Side-chain swaps in a minibinder against a PD-(D/E)XK endonuclease-like protein

Target, a PD-(D/E)XK endonuclease-like domain-containing protein: MIVTKDRSGWIGASDTAMVMGNWRTPTWHKWWAIKLGIVRKDLTTRAMLAGTYYEHPILDALGVRKRDRQIRIRRLRLRVNLDGEDRRIHEVKTYGKETFKVTKAYWQQAQVEMFAARKPLCINAYRLTEAEYGNFFLPIDPERLSEHPVDYDPRWIREEYLPRLRILAKALKKGVYPDESLR

Starting minibinder: MSEKVRELLSALINDPNITREDIRRYLAALSEDEVPELMKEAIAWARNGGKGIDFDMLFDAWAER

In silico complex, binder last:
Amino acid sequence: MIVTKDRSGWIGASDTAMVMGNWRTPTWHKWWAIKLGIVRKDLTTRAMLAGTYYEHPILDALGVRKRDRQIRIRRLRLRVNLDGEDRRIHEVKTYGKETFKVTKAYWQQAQVEMFAARKPLCINAYRLTEAEYGNFFLPIDPERLSEHPVDYDPRWIREEYLPRLRILAKALKKGVYPDESLR
Amino acid sequence: MSEKVRELLSALINDPNITREDIRRYLAALSEDEVPELMKEAIAWARNGGKGIDFDMLFDAWAER
């Protein structure tokens, strides 16, 4: 008997918009196919590279030394990666626009990180200029850092997020599309 | 598995010249219930080690439907 190895991935805090979104769209189905290991996610943009290269320098400027902790909650198939932490989670966001906004998606990601780590969270936003998109090694300008604390909502986690996550975790373990995405 | 789903699945797997427009035409002929059936079967094929399906093109054609 040939047993197919489980190639299924994990659901991350950065995936929360997909968990909470419309499961019947082509975009959602592609995301799920990636989670099932059938489709490779191989999209790397210049903005994503800039964010990657500037993350640790931003944490340096903030004095945050504990970084990159991974938290797994296996029964939920949840894997959360924290950018940095001390008594709080420090979630790093880079942006190119003039002003930063804690979007619904960022708020939701923050909730899941706080759920997993059992810590309060602050978003540390850093504005990148055209220069930084062309050169990933420029020094951090402290005047472009801003702090955005996010309050934890355990009711939203319990009542909105976890019911959906449990469905997806079960489907991911089975290697299938959840029935709810097929109606 | 409906005959229309089987035809599209076979074309996805076996026709190296299938185009996005071909896929869109197949998808337009499927009922609301048949599109999820196709997706389920295509995913199962790939999960079991099957080759040939261009999932990016399939998802693009579906989004354009």

The site comprised the target's helical residues P26, H29, K30, W32, A33, L36, K174 and E180, and its loop residues R7, S8, W23, R24, T25, I38, V39, G175 and Y177. All structures and effects on binding described here were computed, not measured. Each step altered the working design, the best so far, and was judged against it. The starting binder could not be placed reliably on the target.

Step 1. P36G replaced a proline in the binder's third helix, whose contacts were unknown for want of a settled pose. The predicted effect on binding was negligible, and the swap was dropped. Proline often disrupts helices, but flexible glycine supports them poorly too, and the placement stayed uncertain.

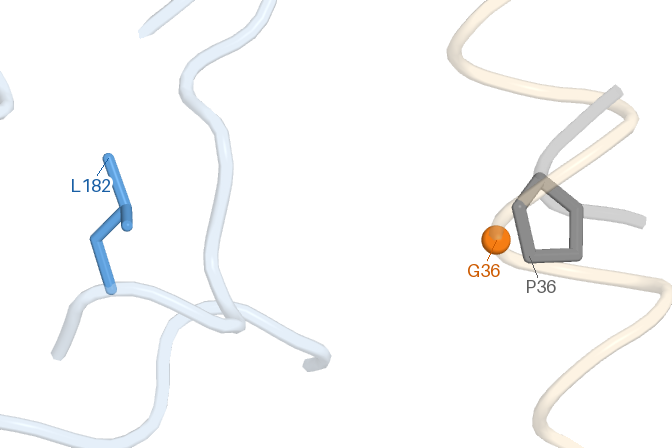
P36G near target L182, with the old side chain gray, the new one orange and target residues blue. Only one of the repeated predictions is pictured each time, with dashes for its possible hydrogen bonds; the discussion ignores those that don't recur across predictions.

Step 2. I43N+F59V changed two hydrophobic residues, in binder helices 3 and 4, neither with known contacts. The pair was predicted to bind worse and was discarded. No pose emerged to explain why, although both swaps reduced the nonpolar surface available for burial.

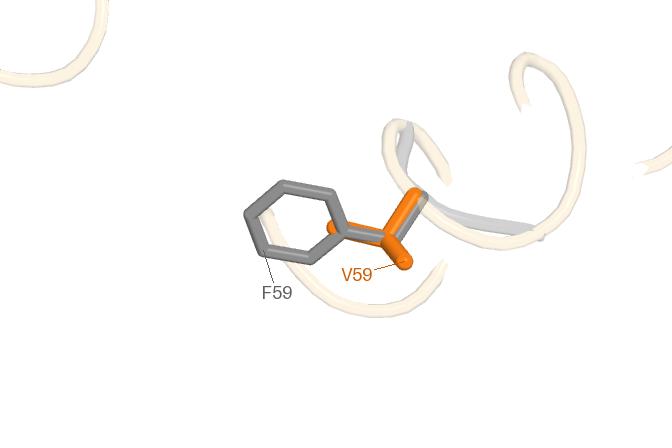
F59V, with the old binder laid onto the new pose and no target residue near enough to draw.

Step 3. P36A put alanine in place of the proline, which still had no assigned partner. By the model, binding was about as likely as before, so proline stayed. The pose remained unresolved, suggesting that a helix-friendly residue alone was not enough.

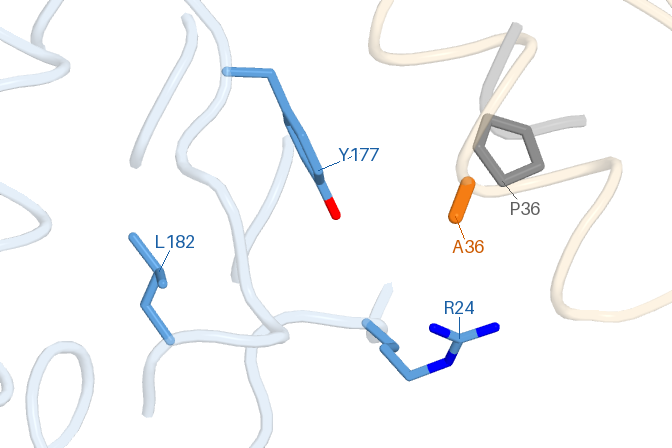
P36A with target R24, Y177 and L182.

Step 4. I43K exchanged the binder's isoleucine, its contacts still unknown, for a long, positively charged side chain. The swap was predicted to be harmful and was rejected. Without a dependable pose, a preference for nonpolar residues here could only be suspected.

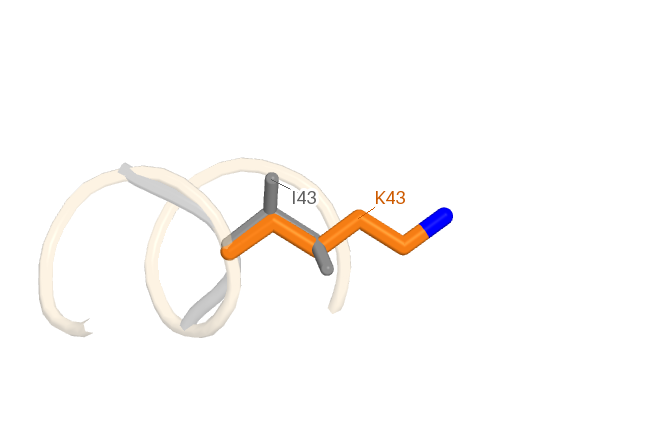
I43K, with the old binder laid onto the new pose and no target residue within drawing range.

Step 5. W62S+A63P altered neighbours near the end of binder helix 4, neither with established contacts. The pair was predicted to be harmless but brought no gain, and was set aside. A binder that already lacked a settled pose may have had little to lose from a missing ring or a disturbed helix.

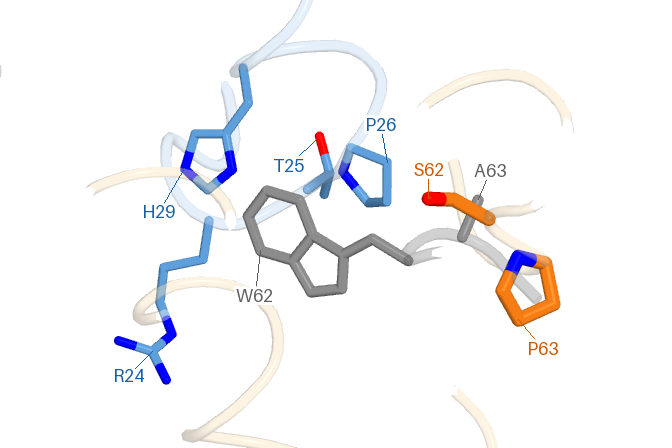
W62S+A63P with target R24, T25, P26 and H29.

Step 6. P36I+W62P gave binder helix 3 a branched hydrophobe and helix 4 a proline, at positions with no known partners. The modelled interaction hardly changed, and neither swap was kept. The placement was still too uncertain to interpret.

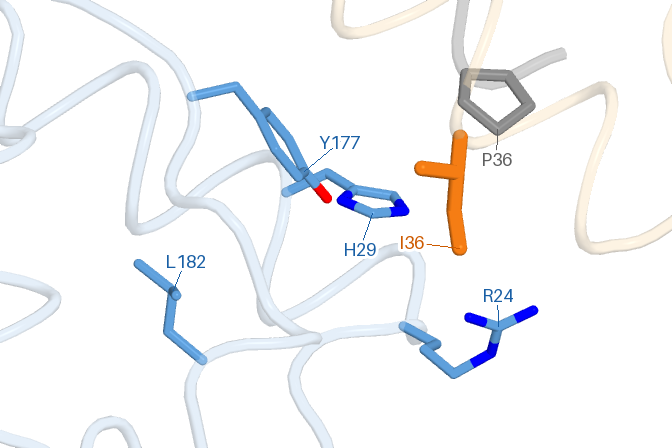
P36I with target R24, H29, Y177 and L182.

Step 7. D56Q+F59H removed a negative charge and made a ring more polar in binder helix 4, where contacts remained undefined. This variant was less likely to bind, by the model, and was abandoned. It too lacked a reliable pose, and the loss could not be assigned to either swap.

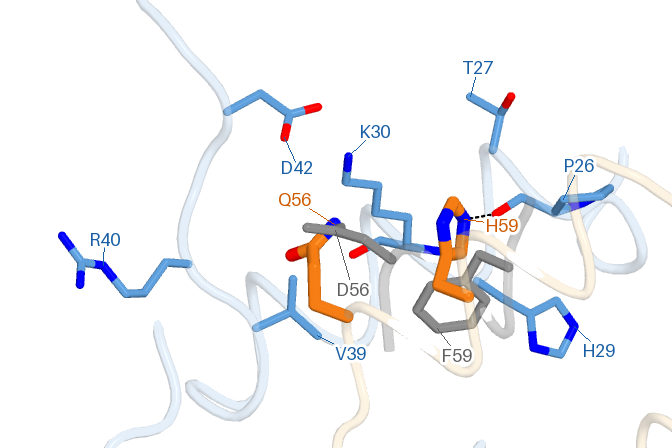
D56Q+F59H with target residues including P26, H29, K30 and V39.

Step 8. P36Q replaced the proline, still without a known partner, with a long, neutral, polar side chain. The variant was predicted to bind far better and became the working design. A clear pose appeared, in which binder Q36 lay against target R24 and hydrogen-bonded to that residue's backbone and to target H29. Glutamine probably supplied both reach and hydrogen-bonding groups, which glycine, alanine and isoleucine could not.

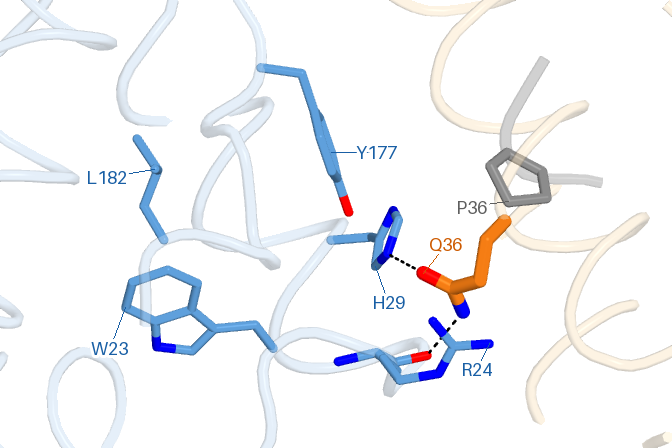
P36Q with target residues including R24, H29 and Y177.

Step 9. I43M+W62F changed binder I43, which rested on target I38 and Y177, and binder W62, which covered target T25, P26 and H29. The modelled interaction became much stronger, and both swaps were carried forward. M43 now touched target H29, L36 and I38, while F62 kept the tryptophan's partners. Binder Q36 traded its hydrogen bond to the target R24 backbone for one to Y177. Flexible methionine may have fitted this largely nonpolar patch better, but neither swap was tested alone.

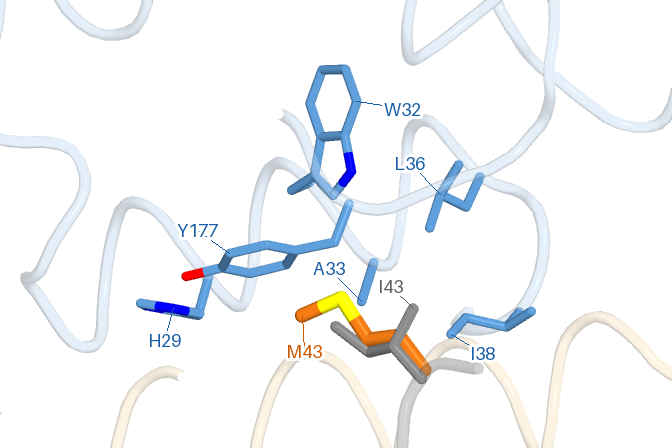
I43M with target H29, W32, A33, L36, I38 and Y177.

Step 10. A61V+F62M involved binder A61, which made no lasting target contact, and F62, which lay across target T25, P26 and H29. Predicted binding weakened, so the working design stood. V61 also found no steady partner, and M62 retained only target P26. Binder M39 and M43 gained contact with target Y177, and M43 with A33, yet these did not compensate. Losing the ring's broad face was a plausible cause, though valine's poor fit to helices may have contributed.

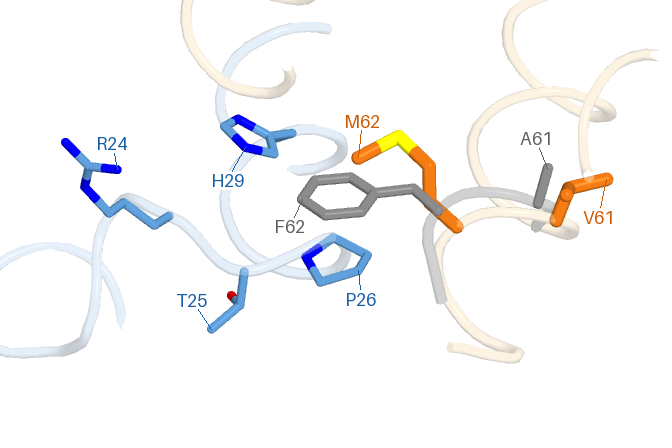
A61V+F62M with target R24, T25, P26 and H29.

Step 11. M43F+F62W enlarged binder M43, then touching target H29, L36 and I38, and binder F62, on target T25, P26 and H29. The pair was predicted to be roughly neutral and was not adopted. F43 added target W32, A33 and Y177, W62 added target R24, and binder R47 came against target I38. The wider contact did not explain the unchanged outcome; one swap may have offset the other.

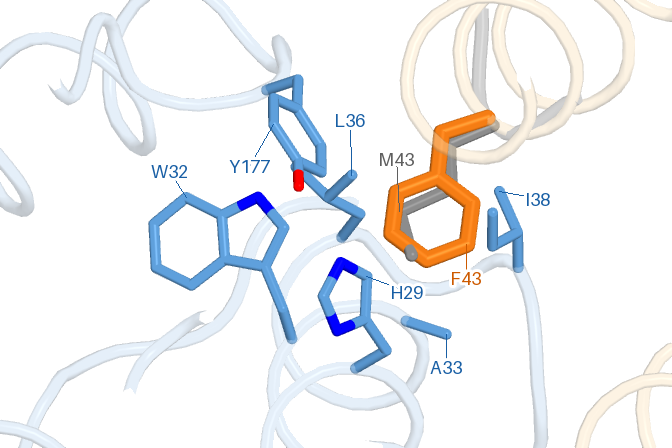
M43F with target H29, W32, A33, L36, I38 and Y177.

Step 12. R47N shortened an arginine in binder helix 3 that hydrogen-bonded to target S8 and the backbone of target L36, and leaned on target G175. By the model, the variant was far less likely to bind, and arginine was retained. N47 managed only a hydrogen bond to the target G175 backbone. Asparagine was probably too short to bridge the groups reached by arginine's long chain and forked tip.

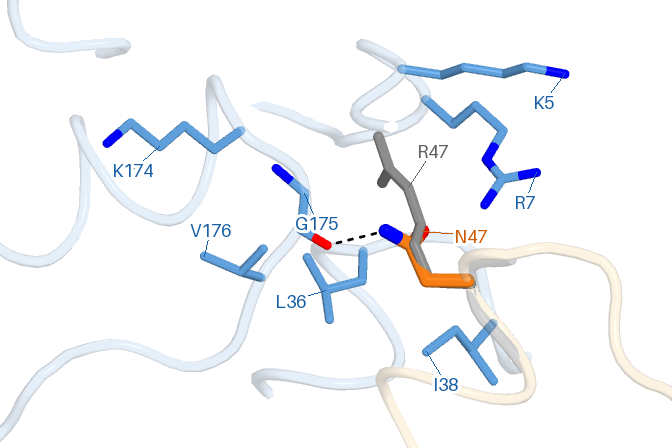
R47N with target residues including R7, L36, I38 and G175.

Step 13. Q36R replaced the binder glutamine that sat against target R24 and hydrogen-bonded to target Y177. The swap was predicted to be harmless but no improvement, and glutamine stayed. R36 still touched target R24 and formed a salt bridge with target E180, but lost the hydrogen bond to Y177. Its positive charge also lay close to that of R24, so the gains and costs may have cancelled.

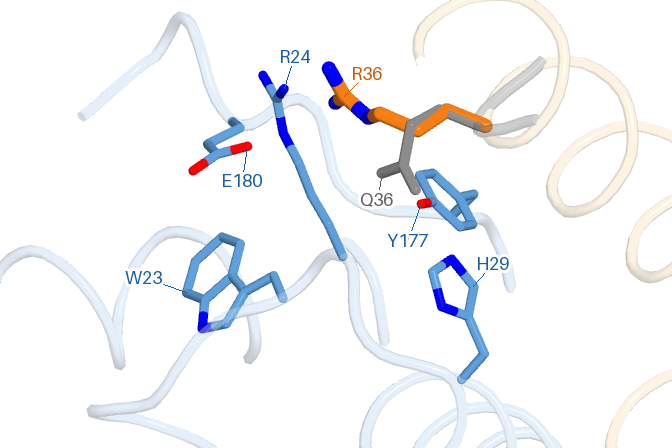
Q36R with target W23, R24, H29, Y177 and E180.

Step 14. R47K+F59A changed binder R47, which engaged target S8, L36 and G175, and binder F59, which pressed on target H29, K30 and A33. The variant was predicted to bind much worse and was discarded. It no longer had a reliable pose. Lysine kept the charge but lacked arginine's spread of hydrogen-bond donors, while alanine removed a packing ring; either loss, or both, could have been responsible.

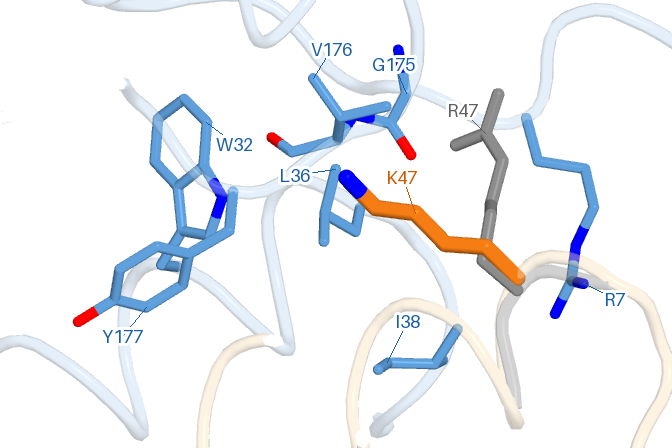
R47K, with the variant laid onto the earlier design's pose, near target residues including R7, L36, I38 and G175.

Step 15. M43F+G49A changed binder M43, on target H29, L36 and I38, and binder G49, which had no persistent target contact. The pair was predicted to be helpful and entered the working design. As in step 11, F43 extended its contacts to target W32, A33 and Y177, and binder R47 gained target I38. A49 found no steady partner. The ring may have filled the patch more fully, and alanine may have steadied helix 3, but their contributions were not separated.

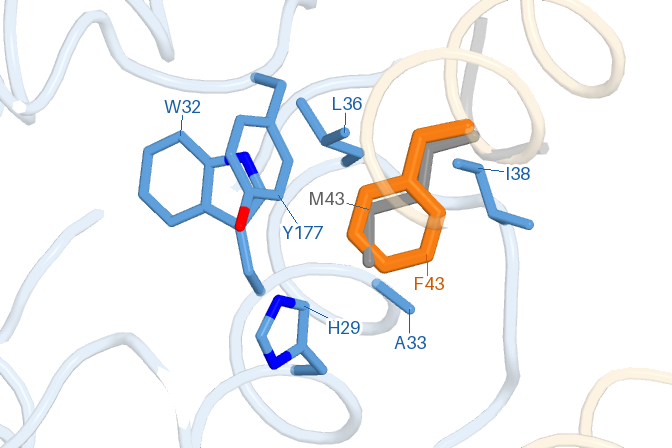
M43F with target residues H29, W32, A33, L36, I38 and Y177.

That design was the best overall. It differed from the start by P36Q+I43F+G49A+W62F, had a confidently modelled interface and was predicted to bind far better.

Final minibinder: MSEKVRELLSALINDPNITREDIRRYLAALSEDEVQELMKEAFAWARNAGKGIDFDMLFDAFAER

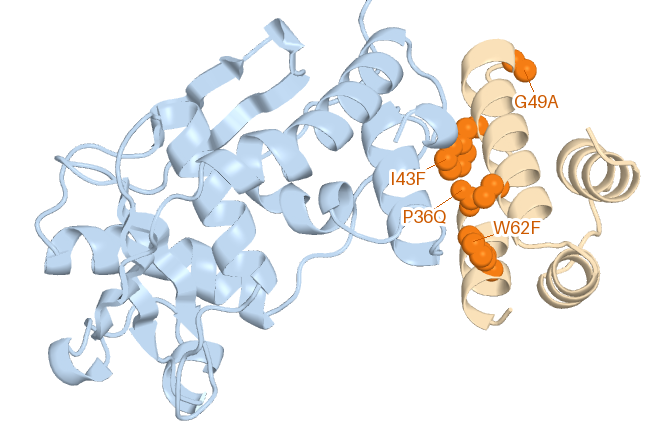
The final complex, with the target pale blue, the binder pale orange and side chains differing from the start as orange spheres.

For this target, the predictions favored a hydrophobic core on binder helices 3 and 4, flanked by long polar side chains. Binder position 43 suited methionine or phenylalanine, the latter spanning target H29, W32, A33, L36, I38 and Y177. The best design also placed binder F59 on target H29, K30 and A33, and binder F62 on target T25, P26 and H29, although swaps at these two positions were only made in pairs. Binder F55 on target I38 and V39, and a salt bridge from binder D33 to target R24, added contacts that were never tested.

The clearest single-swap evidence concerned the flanks. Binder position 36 favored glutamine, or about equally arginine, beside target R24. Position 47 favored arginine, reaching target S8 and the L36 backbone despite the like charge of nearby target R7. The predictions argued against proline, glycine or alanine at binder position 36, lysine at 43 and asparagine at 47, and, less firmly, against giving up phenylalanine at 59 or an aromatic ring at 62.